The target is an STAS/SEC14 domain-containing protein from Gammaproteobacteria.

Target sequence: MNQFLAHGQFYIRTEGQCLYTQMLGVWNKEGTERYSQAVKNQAQRMLSSPWARIVDLAEFEGGGSEVTAELTRLQRWAKDNSCIYVVFILPKSLVEYMLQSAHDVYQPFEIVQSKQEAEILAQQQLQQYTVI

Starting binder, a nanobody, numbered sequentially along the chain: EVQLVESGGGLVQAGGSLRLSCAASGFTISRYPMYWYRQAPGKEREWVAAILTLGRTYYADSVKGRFTISRDNSKNTVYLQMNSLKPEDTAVYYCNVWTSRGGGGIDSYWGQGTQVTVSS

This is the structural model for those sequences.
């Protein structure tokens, strides 16, 4: 039985074939597993067509190696389930940390500093991928 | 097919400069983020610089102010201008891309690398 309470606040919403998530605060393994399941549940209606993720990390404060490992598994799941693009929203000060692990992101991605930029890019990539 | 070919490496004295090139084929470089990594003997590959789809550039702290990543879309080529080189910059330098339009779907592609050696 899991002995630790889940830590990590998140919000998820969808619009068309784009799934937006915001992650906030410090996370543990159990919180990250809850988030991964929520992402998979929310994505269910999108899986038959190309979809994109926006991952808002502007208020994310990190977690240990178990958090990173679970997020990496989620990235692989998304690649395997028709997710064609990811946009990360990060403060400039955190971009280096994200790019140090870029080889563990299994699909095309971009890093921006605003939600508006992220929405534009995700829509552009979905349009370009869908040739008609 | 997606190919990346690095060139421009060589031997240089500390304080010197080199310009690396990554010639890309099989995709349009301006539509995808492009990255430089390096790997020194006995060490893990590490990120050096990125140029993202919107043209923003980012650098590892160890190279900030000395290295500049750029691209020339007409030549489908990414560059790494390396100034004020130090012996610690000695490594094989690789360019990297993730693309959803390369042969075989969404994959990470790497060049074969180019050796940079900085003597003291």
């Amino acid at each position: 039985m899991n002995q630790f309470l889940a830590h990590g606040q998140f919000y998820i919403r969808t619009e068309g074939q784009c799934l937006y998530t915001q992650m906030l605060g410090v996370w543990n393994k159990e919180g990250t597993e809850r988030y991964s399941q929520a992402v998979k549940n929310q994505a269910q209606r999108m899986l038959s067509s190309p979809w994109a993720r926006i991952v808002d990390l502007a208020e994310f404060e990190g977690g240990g190696s178990e958090v990173t490992a679970e997020l990496t598994r989620l990235q692989r799941w998304a690649k395997d389930n028709s997710c064609i693009y990811v946009v990360f929203i990060l403060p400039k000060s955190l971009v280096e940390y994200m790019l140090q692990s870029a080889h563990d992101v299994y699909q095309p991605f971009e890093i921006v500093q605003s939600k508006q930029e992220a929405e534009i890019l995700a829509q552009q990539q979905l349009q370009q991928y869908t040739v008609i | 097919e997606v190919q990346l070919v690095e060139s421009g490496g060589g031997l240089v004295q500390a304080g010197g400069s080199l310009r690396l090139s990554c010639a890309a084929s099989g995709f349009t470089i301006s539509r995808y983020p492009m990255y430089w990594y390096r790997q020194a003997p006995g060490k893990e590959r590490e990120w050096v610089a990125a140029i993202l789809t919107l043209g923003r550039t980012y650098y590892a702290d160890s190279v900030k102010g000395r290295f500049t990543i750029s691209r020339d879309n007409s030549k489908n080529t990414v560059y790494l201008q390396m100034n004020s080189l130090k012996p610690e910059d000695t490594a094989v330098y690789y360019c990297n891309v993730w693309t959803s339009r390369g042969g075989g779907g969404i994959d990470s592609y790497w060049g074969q690398g180019t050796q940079v050696t900085v003597s003291s």

Structures and changes in binding alike are computed here, not measured.

## Design 1: Trp98 to Asp, Ile106 to Leu

The binder is changed by Trp98 to Asp and Ile106 to Leu, both in CDR3. What follows for binding is a predicted impairment, and the starting binder remains the working design. Neither binder is placed reliably on the target, so there are no contacts to compare. Trading a large aromatic for a small negative charge is the harsher change and may matter more, but the pair doesn't separate the two.

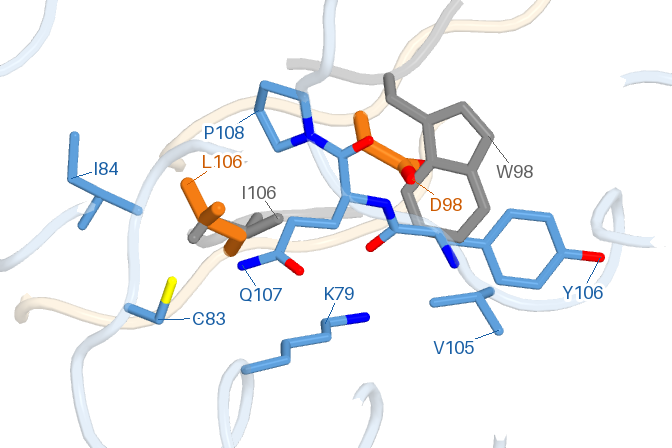
Trp98 to Asp and Ile106 to Leu, old side chains gray and new ones orange, near the target's Lys79, Ile84, Tyr106 and Pro108 in blue. Throughout, dashed lines are the polar contacts of just the one model drawn; some don't hold up in repeat predictions, and the text doesn't count them.

## Design 2: Ala50 to Arg

Entry note: the Ala50 to Arg variant, changed in CDR2, is predicted to bind the target less tightly than the working design, which stays as it was. Again no trustworthy interface exists before or after. Arginine is far bulkier than alanine and carries a charge, so a poor fit is a reasonable guess, though only a guess.

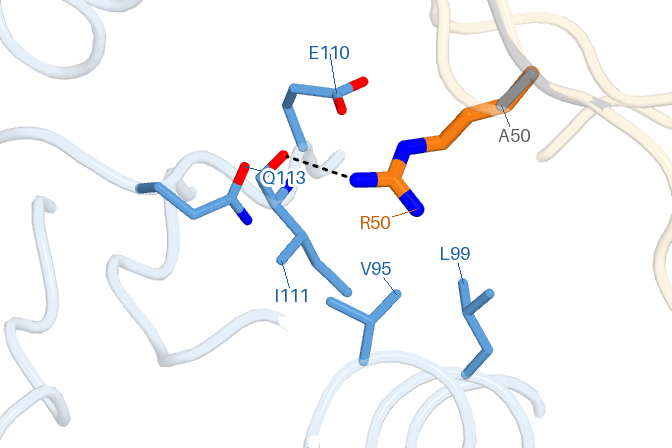
Ala50 to Arg, with the old binder laid onto the new pose, near the target's Val95, Leu99, Glu110 and Ile111.

## Design 3: Tyr59 to Met, Ile106 to Val

Against the working design, Tyr59 to Met (CDR2) with Ile106 to Val (CDR3) is predicted to leave a far better binder, and both mutations are carried forward. An interface can now be described. The binder's Val106 lies against the target's Ile84, Gln107 and Pro108, while Met59 makes no lasting contact. A compact nonpolar side chain plausibly suits Ile84 and Pro108, but isoleucine is nonpolar too, so the contacts don't explain the size of the gain or assign it to either mutation.

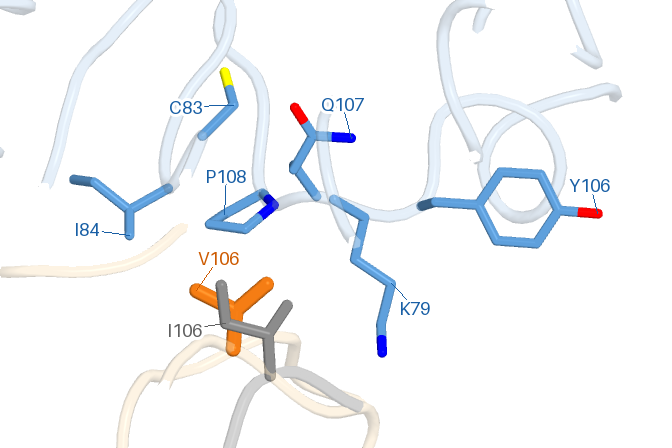
Ile106 to Val, near the target's Ile84, Gln107 and Pro108.

## Design 4: Leu54 to Arg, Tyr58 to Glu

The variant with Leu54 to Arg and Tyr58 to Glu, both in CDR2, should bind the target far less tightly than the working design, which is kept. In the working design, Leu54 touches the target's Leu121, and Tyr58 covers Val95 and Leu99. With the mutations, the predicted interface is no longer reliable. Charged groups are probably poor replacements for nonpolar contacts here, though the two aren't tested apart.

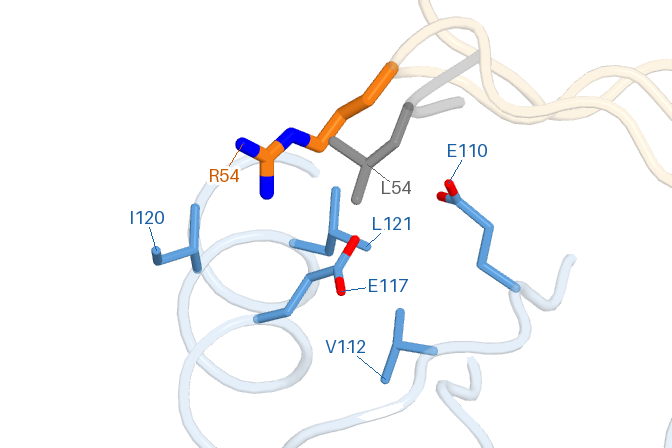
Leu54 to Arg, near the target's Glu110, Glu117 and Leu121.

## Design 5: Ser100 to Gly

The binder is changed by Ser100 to Gly in CDR3. What follows for binding is a large predicted impairment, so serine stays. Ser100 rests on the target's Tyr129; Gly100 instead forms a hydrogen bond from its backbone to Lys79. Elsewhere, Trp98 loses Pro108, and Val106 loses Ile84 and Pro108. Glycine has no side chain to hold against Tyr129 and makes a loop more flexible, which may be why the neighbouring contacts go too.

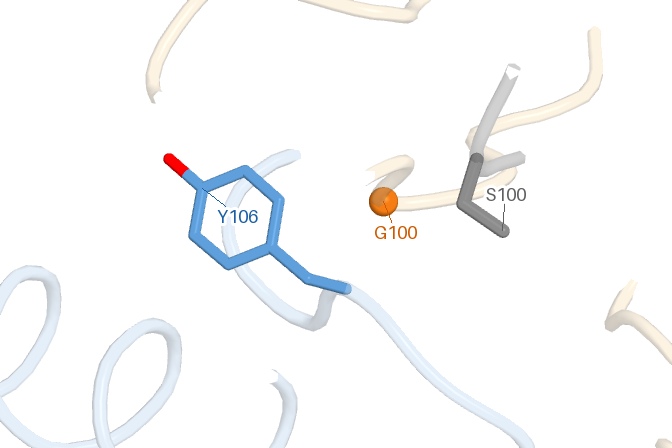
Ser100 to Gly, with the old binder laid onto the new pose, near the target's Tyr106.

## Design 6: Arg56 to Lys, Ser100 to Val

Entry note: the variant with Arg56 to Lys (CDR2) and Ser100 to Val (CDR3) is predicted to bind the target far less tightly than the working design, which is unchanged. Arg56 uses its side chain to hydrogen-bond the backbone of the target's Ile111 and to form a salt bridge with Glu117; Ser100 touches Tyr129. No dependable contacts remain afterwards. Lysine keeps the positive charge, so charge alone doesn't account for the loss, and the pair leaves the cause open.

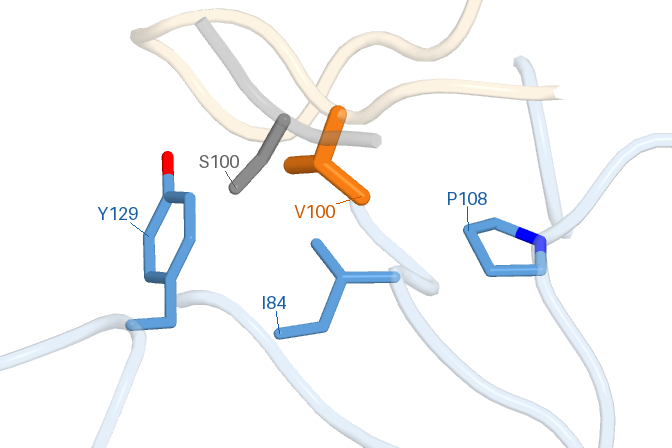
Ser100 to Val, near the target's Ile84, Pro108 and Tyr129.

## Design 7: Ser108 to Asn

Against the working design, Ser108 to Asn in CDR3 is predicted to leave a better binder, and Asn108 is carried forward. Serine and asparagine alike only graze the target's His103. The one recorded gain is elsewhere, where the binder's Tyr35 now meets Ala102. The contacts at position 108 don't explain the improvement.

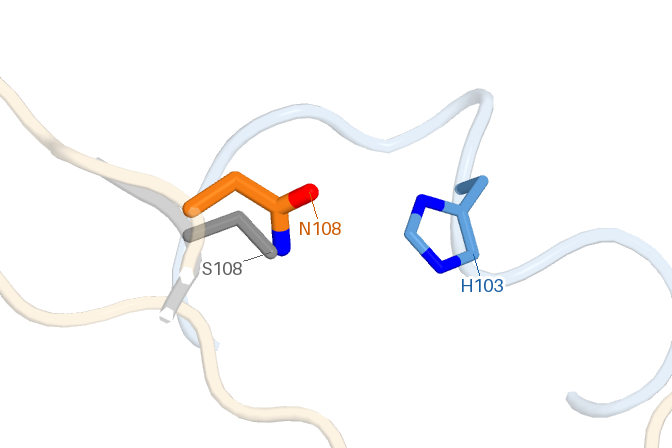
Ser108 to Asn, near the target's His103.

## Design 8: Leu52 to Met, Thr53 to Leu

The variant with Leu52 to Met and Thr53 to Leu, both in CDR2, should bind the target about as well as the working design, by prediction; it is not carried forward. Leu52 contacts the target's Glu110 and Ile111, whereas Met52 contacts Phe109 and Glu110. Thr53 bonds to Glu110 through both backbone and side chain; Leu53 keeps only the backbone bond. Met52 is still nonpolar, which may help explain why so little changes.

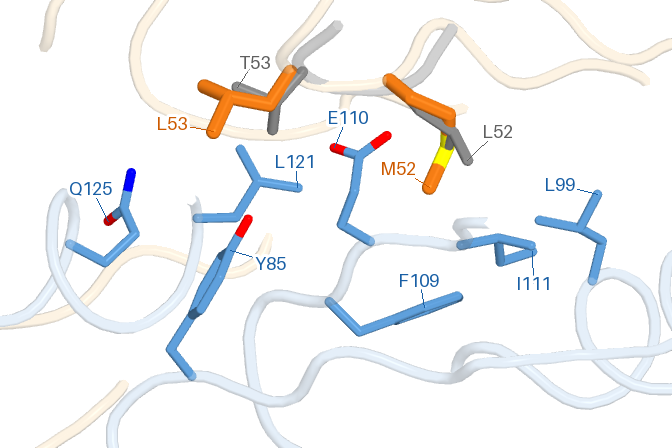
Leu52 to Met and Thr53 to Leu, near the target's Phe109, Glu110, Ile111 and Leu121.

## Design 9: Ser100 to Val

The binder is changed by Ser100 to Val alone. What follows for binding is a predicted impairment, and serine is kept. Ser100 touches the target's Ile84 and Tyr129 and hydrogen-bonds Tyr129 through both backbone and side chain. Val100 adds contact with Pro108 but loses both bonds, and Arg31 loses its backbone bond to Gln125 and its contact with Gln128. In this setting, the extra nonpolar contact probably doesn't repay the lost polar ones.

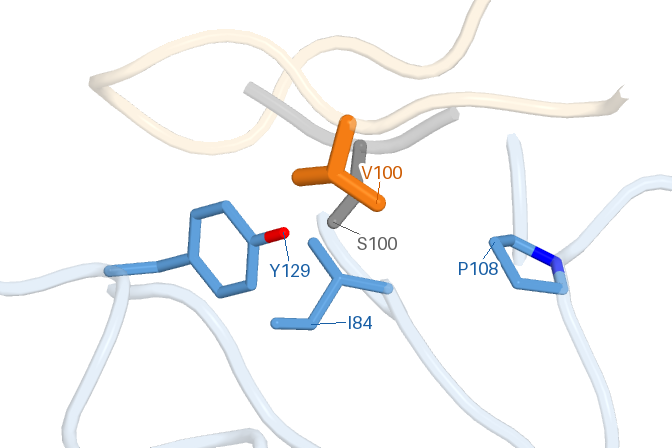
Ser100 to Val, near the target's Ile84, Pro108 and Tyr129.

## Design 10: Thr53 to Leu, Arg101 to Ser

Entry note: the variant with Thr53 to Leu (CDR2) and Arg101 to Ser (CDR3) is predicted to bind the target far less tightly than the working design, which stays. Leu53 keeps the backbone bond to the target's Glu110 and gains contact with Gln125, but loses the side-chain bond. Arg101 lightly touches Ile84 and Tyr129; Ser101 reaches nothing lasting. Arg31 also leaves Gln128. Leu53 was tolerated beside Met52, so suspicion falls on the shorter, uncharged Ser101, without proof.

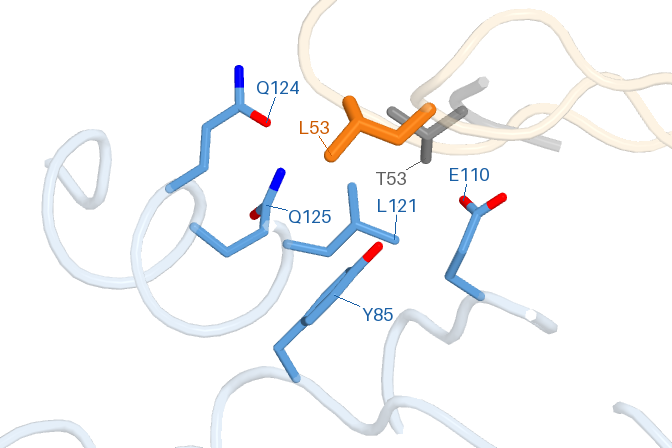
Thr53 to Leu, near the target's Tyr85, Glu110, Leu121 and Gln125.

## Design 11: Tyr58 to Lys, Gly102 to Arg

Against the working design, Tyr58 to Lys (CDR2) with Gly102 to Arg (CDR3) is predicted to leave a far poorer binder, and neither is kept. Lys58 still lies along the target's Val95 and Leu99, as Tyr58 does. Gly102 grazes Pro50 and Tyr129, while Arg102 sits more firmly on Tyr129. The losses are elsewhere: Asp61 from Glu96, Trp98 from Lys79 and Val106 from Ile84. Bulky Arg102 may disturb the loop, but the pair can't settle that.

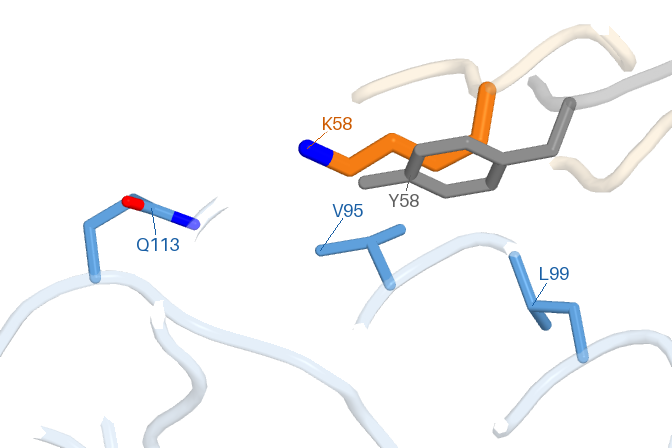
Tyr58 to Lys, near the target's Val95, Leu99 and Gln113.

## Design 12: Ala50 to Met, Arg101 to Lys

The variant with Ala50 to Met (CDR2) and Arg101 to Lys (CDR3) should bind the target far less tightly than the working design, which is retained. Ala50 lightly touches the target's Leu99, and Arg101 does the same to Ile84 and Tyr129. After the change, no interface is predicted reliably. Methionine's extra bulk may not fit where alanine does, but the lysine could equally be at fault.

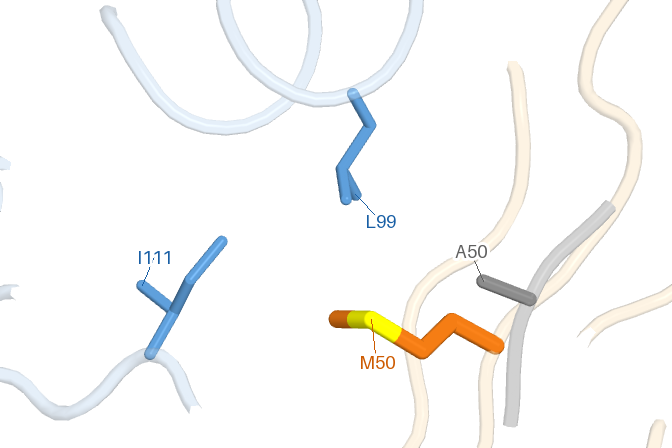
Ala50 to Met, near the target's Leu99 and Ile111.

## Design 13: Tyr32 to Thr, Asn96 to Pro

The binder is changed by Tyr32 to Thr (CDR1) and Asn96 to Pro (CDR3). What follows for binding is a predicted impairment, and the working design stands. Tyr32 covers the target's Pro108; Thr32 has no lasting contact, and position 96 has none either way. Pro33 gains Glu110, and Tyr35 exchanges Ala102 for Leu99. Tyr37 gains a side-chain bond to the backbone of Leu99, while Arg31 loses its bond to Gln128 and Leu52 loses Ile111. Losing the aromatic ring at position 32 is a likely contributor.

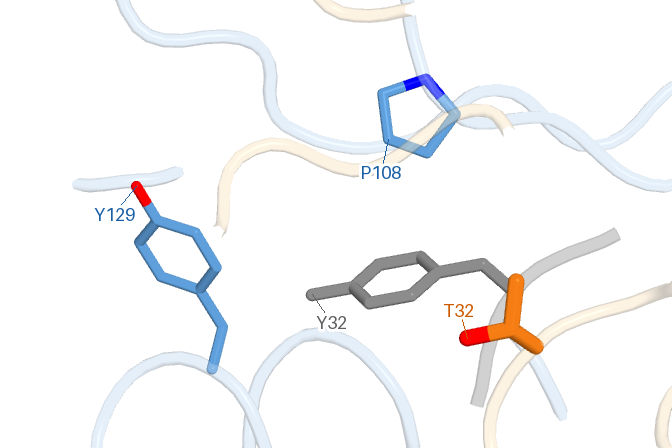
Tyr32 to Thr, near the target's Pro108 and Tyr129.

## Design 14: Ser100 to Gly, Gly104 to Leu

Entry note: the variant with Ser100 to Gly and Gly104 to Leu, both in CDR3, is predicted to bind the target far less tightly than the working design, which is unchanged. Ser100's contacts with the target's Ile84 and Tyr129 can no longer be relied on, nor can Gly104's light touches on Pro50, Ser82 and Ile84. Gly100 also did badly alone, so it probably contributes; the effect of Leu104 remains unknown.

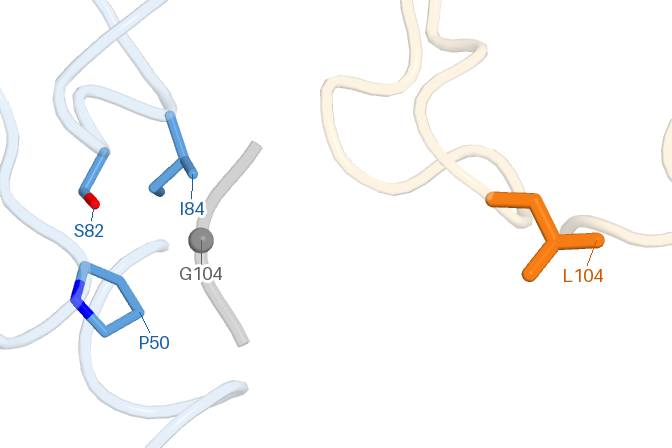
Gly104 to Leu, with the variant laid onto the earlier design's pose, near the target's Pro50, Ser82 and Ile84.

## Design 15: Pro33 to Val, Ser100 to Asp

Against the working design, Pro33 to Val (CDR1) with Ser100 to Asp (CDR3) is predicted to leave a far poorer binder, so both are dropped. Val33 settles on the target's Phe109, and Asp100 forms a salt bridge with Lys79, but the whole binder shifts. Ser100's contacts with Ile84 and Tyr129 disappear, as do Arg31's with Gln125 and Gln128. Ala50 gains Leu99 and Trp98 gains His103. One new salt bridge apparently doesn't compensate for the losses.

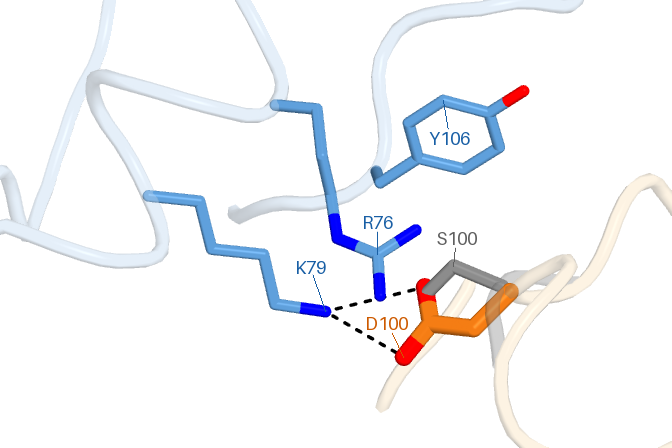
Ser100 to Asp, with the old binder laid onto the new pose, near the target's Arg76, Lys79 and Tyr106.

## Design 16: Trp98 to Tyr, Arg101 to Asn

The variant with Trp98 to Tyr and Arg101 to Asn, both in CDR3, should bind the target far less tightly than the working design, which is kept. Trp98 spans the target's Lys79, Tyr106, Gln107 and Pro108; Tyr98 keeps all but Lys79. Arg101's light touches on Ile84 and Tyr129 give way to one on Ile132. Tyr35 loses Ala102, Arg56 its bond to the backbone of Ile111, and Asp61 its backbone bond to Glu96. Tyrosine's smaller ring may cover too little, though Asn101 is not ruled out.

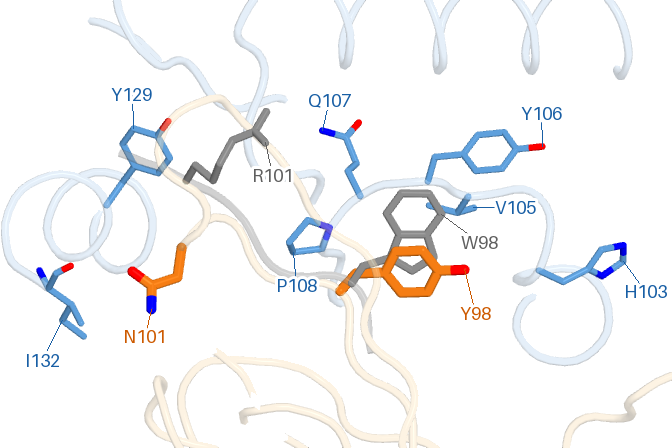
Trp98 to Tyr and Arg101 to Asn, near the target's Tyr106, Gln107, Pro108 and Ile132.

## Design 17: Thr53 to Leu, Ser100 to Val

The binder is changed by Thr53 to Leu (CDR2) and Ser100 to Val (CDR3). What follows for binding is a predicted enhancement, and both mutations are carried forward. Leu53 lies against the target's Tyr85, Leu121 and Gln125 and keeps its backbone bond to Glu110. Val100 covers Ile84, Pro108 and Tyr129. Tyr32 gains Tyr129, Pro33 gains Pro108, and Leu54 gains a backbone bond to Glu110, while Arg31 loses its contacts with Gln125 and Gln128. Val100 alone was worse, so the benefit seems to depend on the combination, perhaps through the wider nonpolar contact.

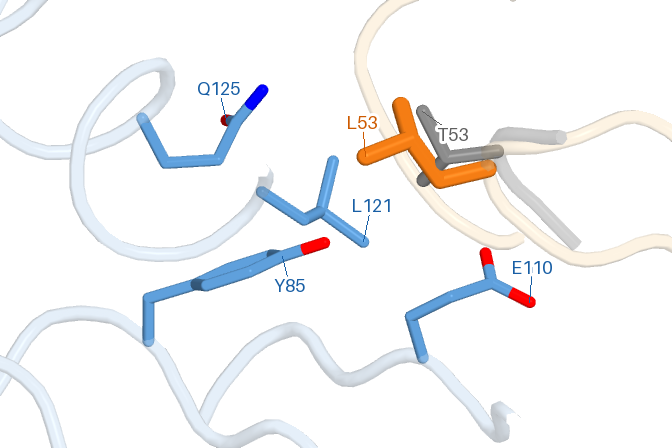
Thr53 to Leu, near the target's Tyr85, Glu110, Leu121 and Gln125.

## Design 18: Tyr32 to Phe, Leu53 to Asp

Entry note: the variant with Tyr32 to Phe (CDR1) and Leu53 to Asp (CDR2) is predicted to bind the target far less tightly than the working design, which stays. Tyr32 touches the target's Pro108 and Tyr129 and hydrogen-bonds Tyr129; Leu53 has the contacts just described. None survives reliably. Asp53 would put a negative charge near Glu110 in place of a nonpolar side chain, a likely problem, but losing Tyr32's hydroxyl may also count.

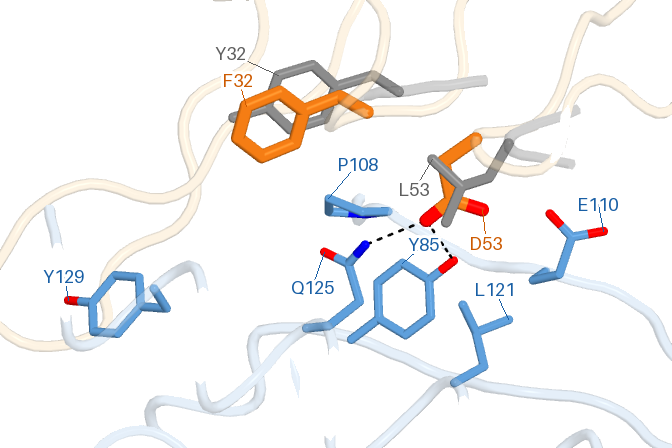
Tyr32 to Phe and Leu53 to Asp, near the target's Tyr85, Pro108, Glu110, Leu121 and Tyr129.

## The best design

Design 17 is the overall best, predicted to bind far better than the starting binder. It carries Thr53 to Leu, Tyr59 to Met, Ser100 to Val, Ile106 to Val and Ser108 to Asn.

Final binder sequence: EVQLVESGGGLVQAGGSLRLSCAASGFTISRYPMYWYRQAPGKEREWVAAILLLGRTYMADSVKGRFTISRDNSKNTVYLQMNSLKPEDTAVYYCNVWTVRGGGGVDNYWGQGTQVTVSS

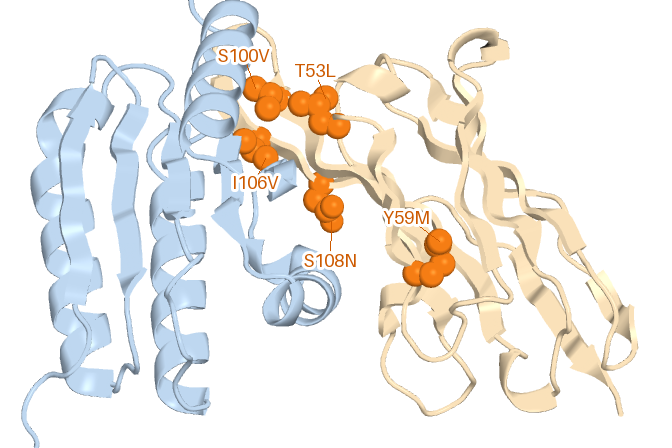
The whole final complex, target pale blue and binder pale orange, with the side chains that differ from the start shown as orange spheres.

## What this target wants from a binder

The predictions favor a broad, mostly nonpolar surface with a few well-placed polar bonds. In CDR3, they favor Trp98 across Lys79, His103, Tyr106, Gln107 and Pro108, with Val106 on Ile84 and Gln107. Position 100 depends on context: valine works with Leu53 but not alone, while glycine does badly alone, and glycine and aspartate both fail in pairs.

In CDR2, Leu54 and Tyr58 suit the nonpolar patches around Leu121 and around Val95 and Leu99. Leu53 helps in the right company, and Arg56 bonds to Ile111's backbone and Glu117. In CDR1, Tyr32 offers both a ring and a hydroxyl to Pro108 and Tyr129.

Best avoided are charges at positions 53, 54 and 58, and bulk at position 50. Replacing Arg101 is also risky: serine, lysine and asparagine all appear in much poorer designs. Most of these warnings come from paired mutations, so they are cautions rather than settled rules. Asn108 is favored on its own, for reasons the contacts don't show.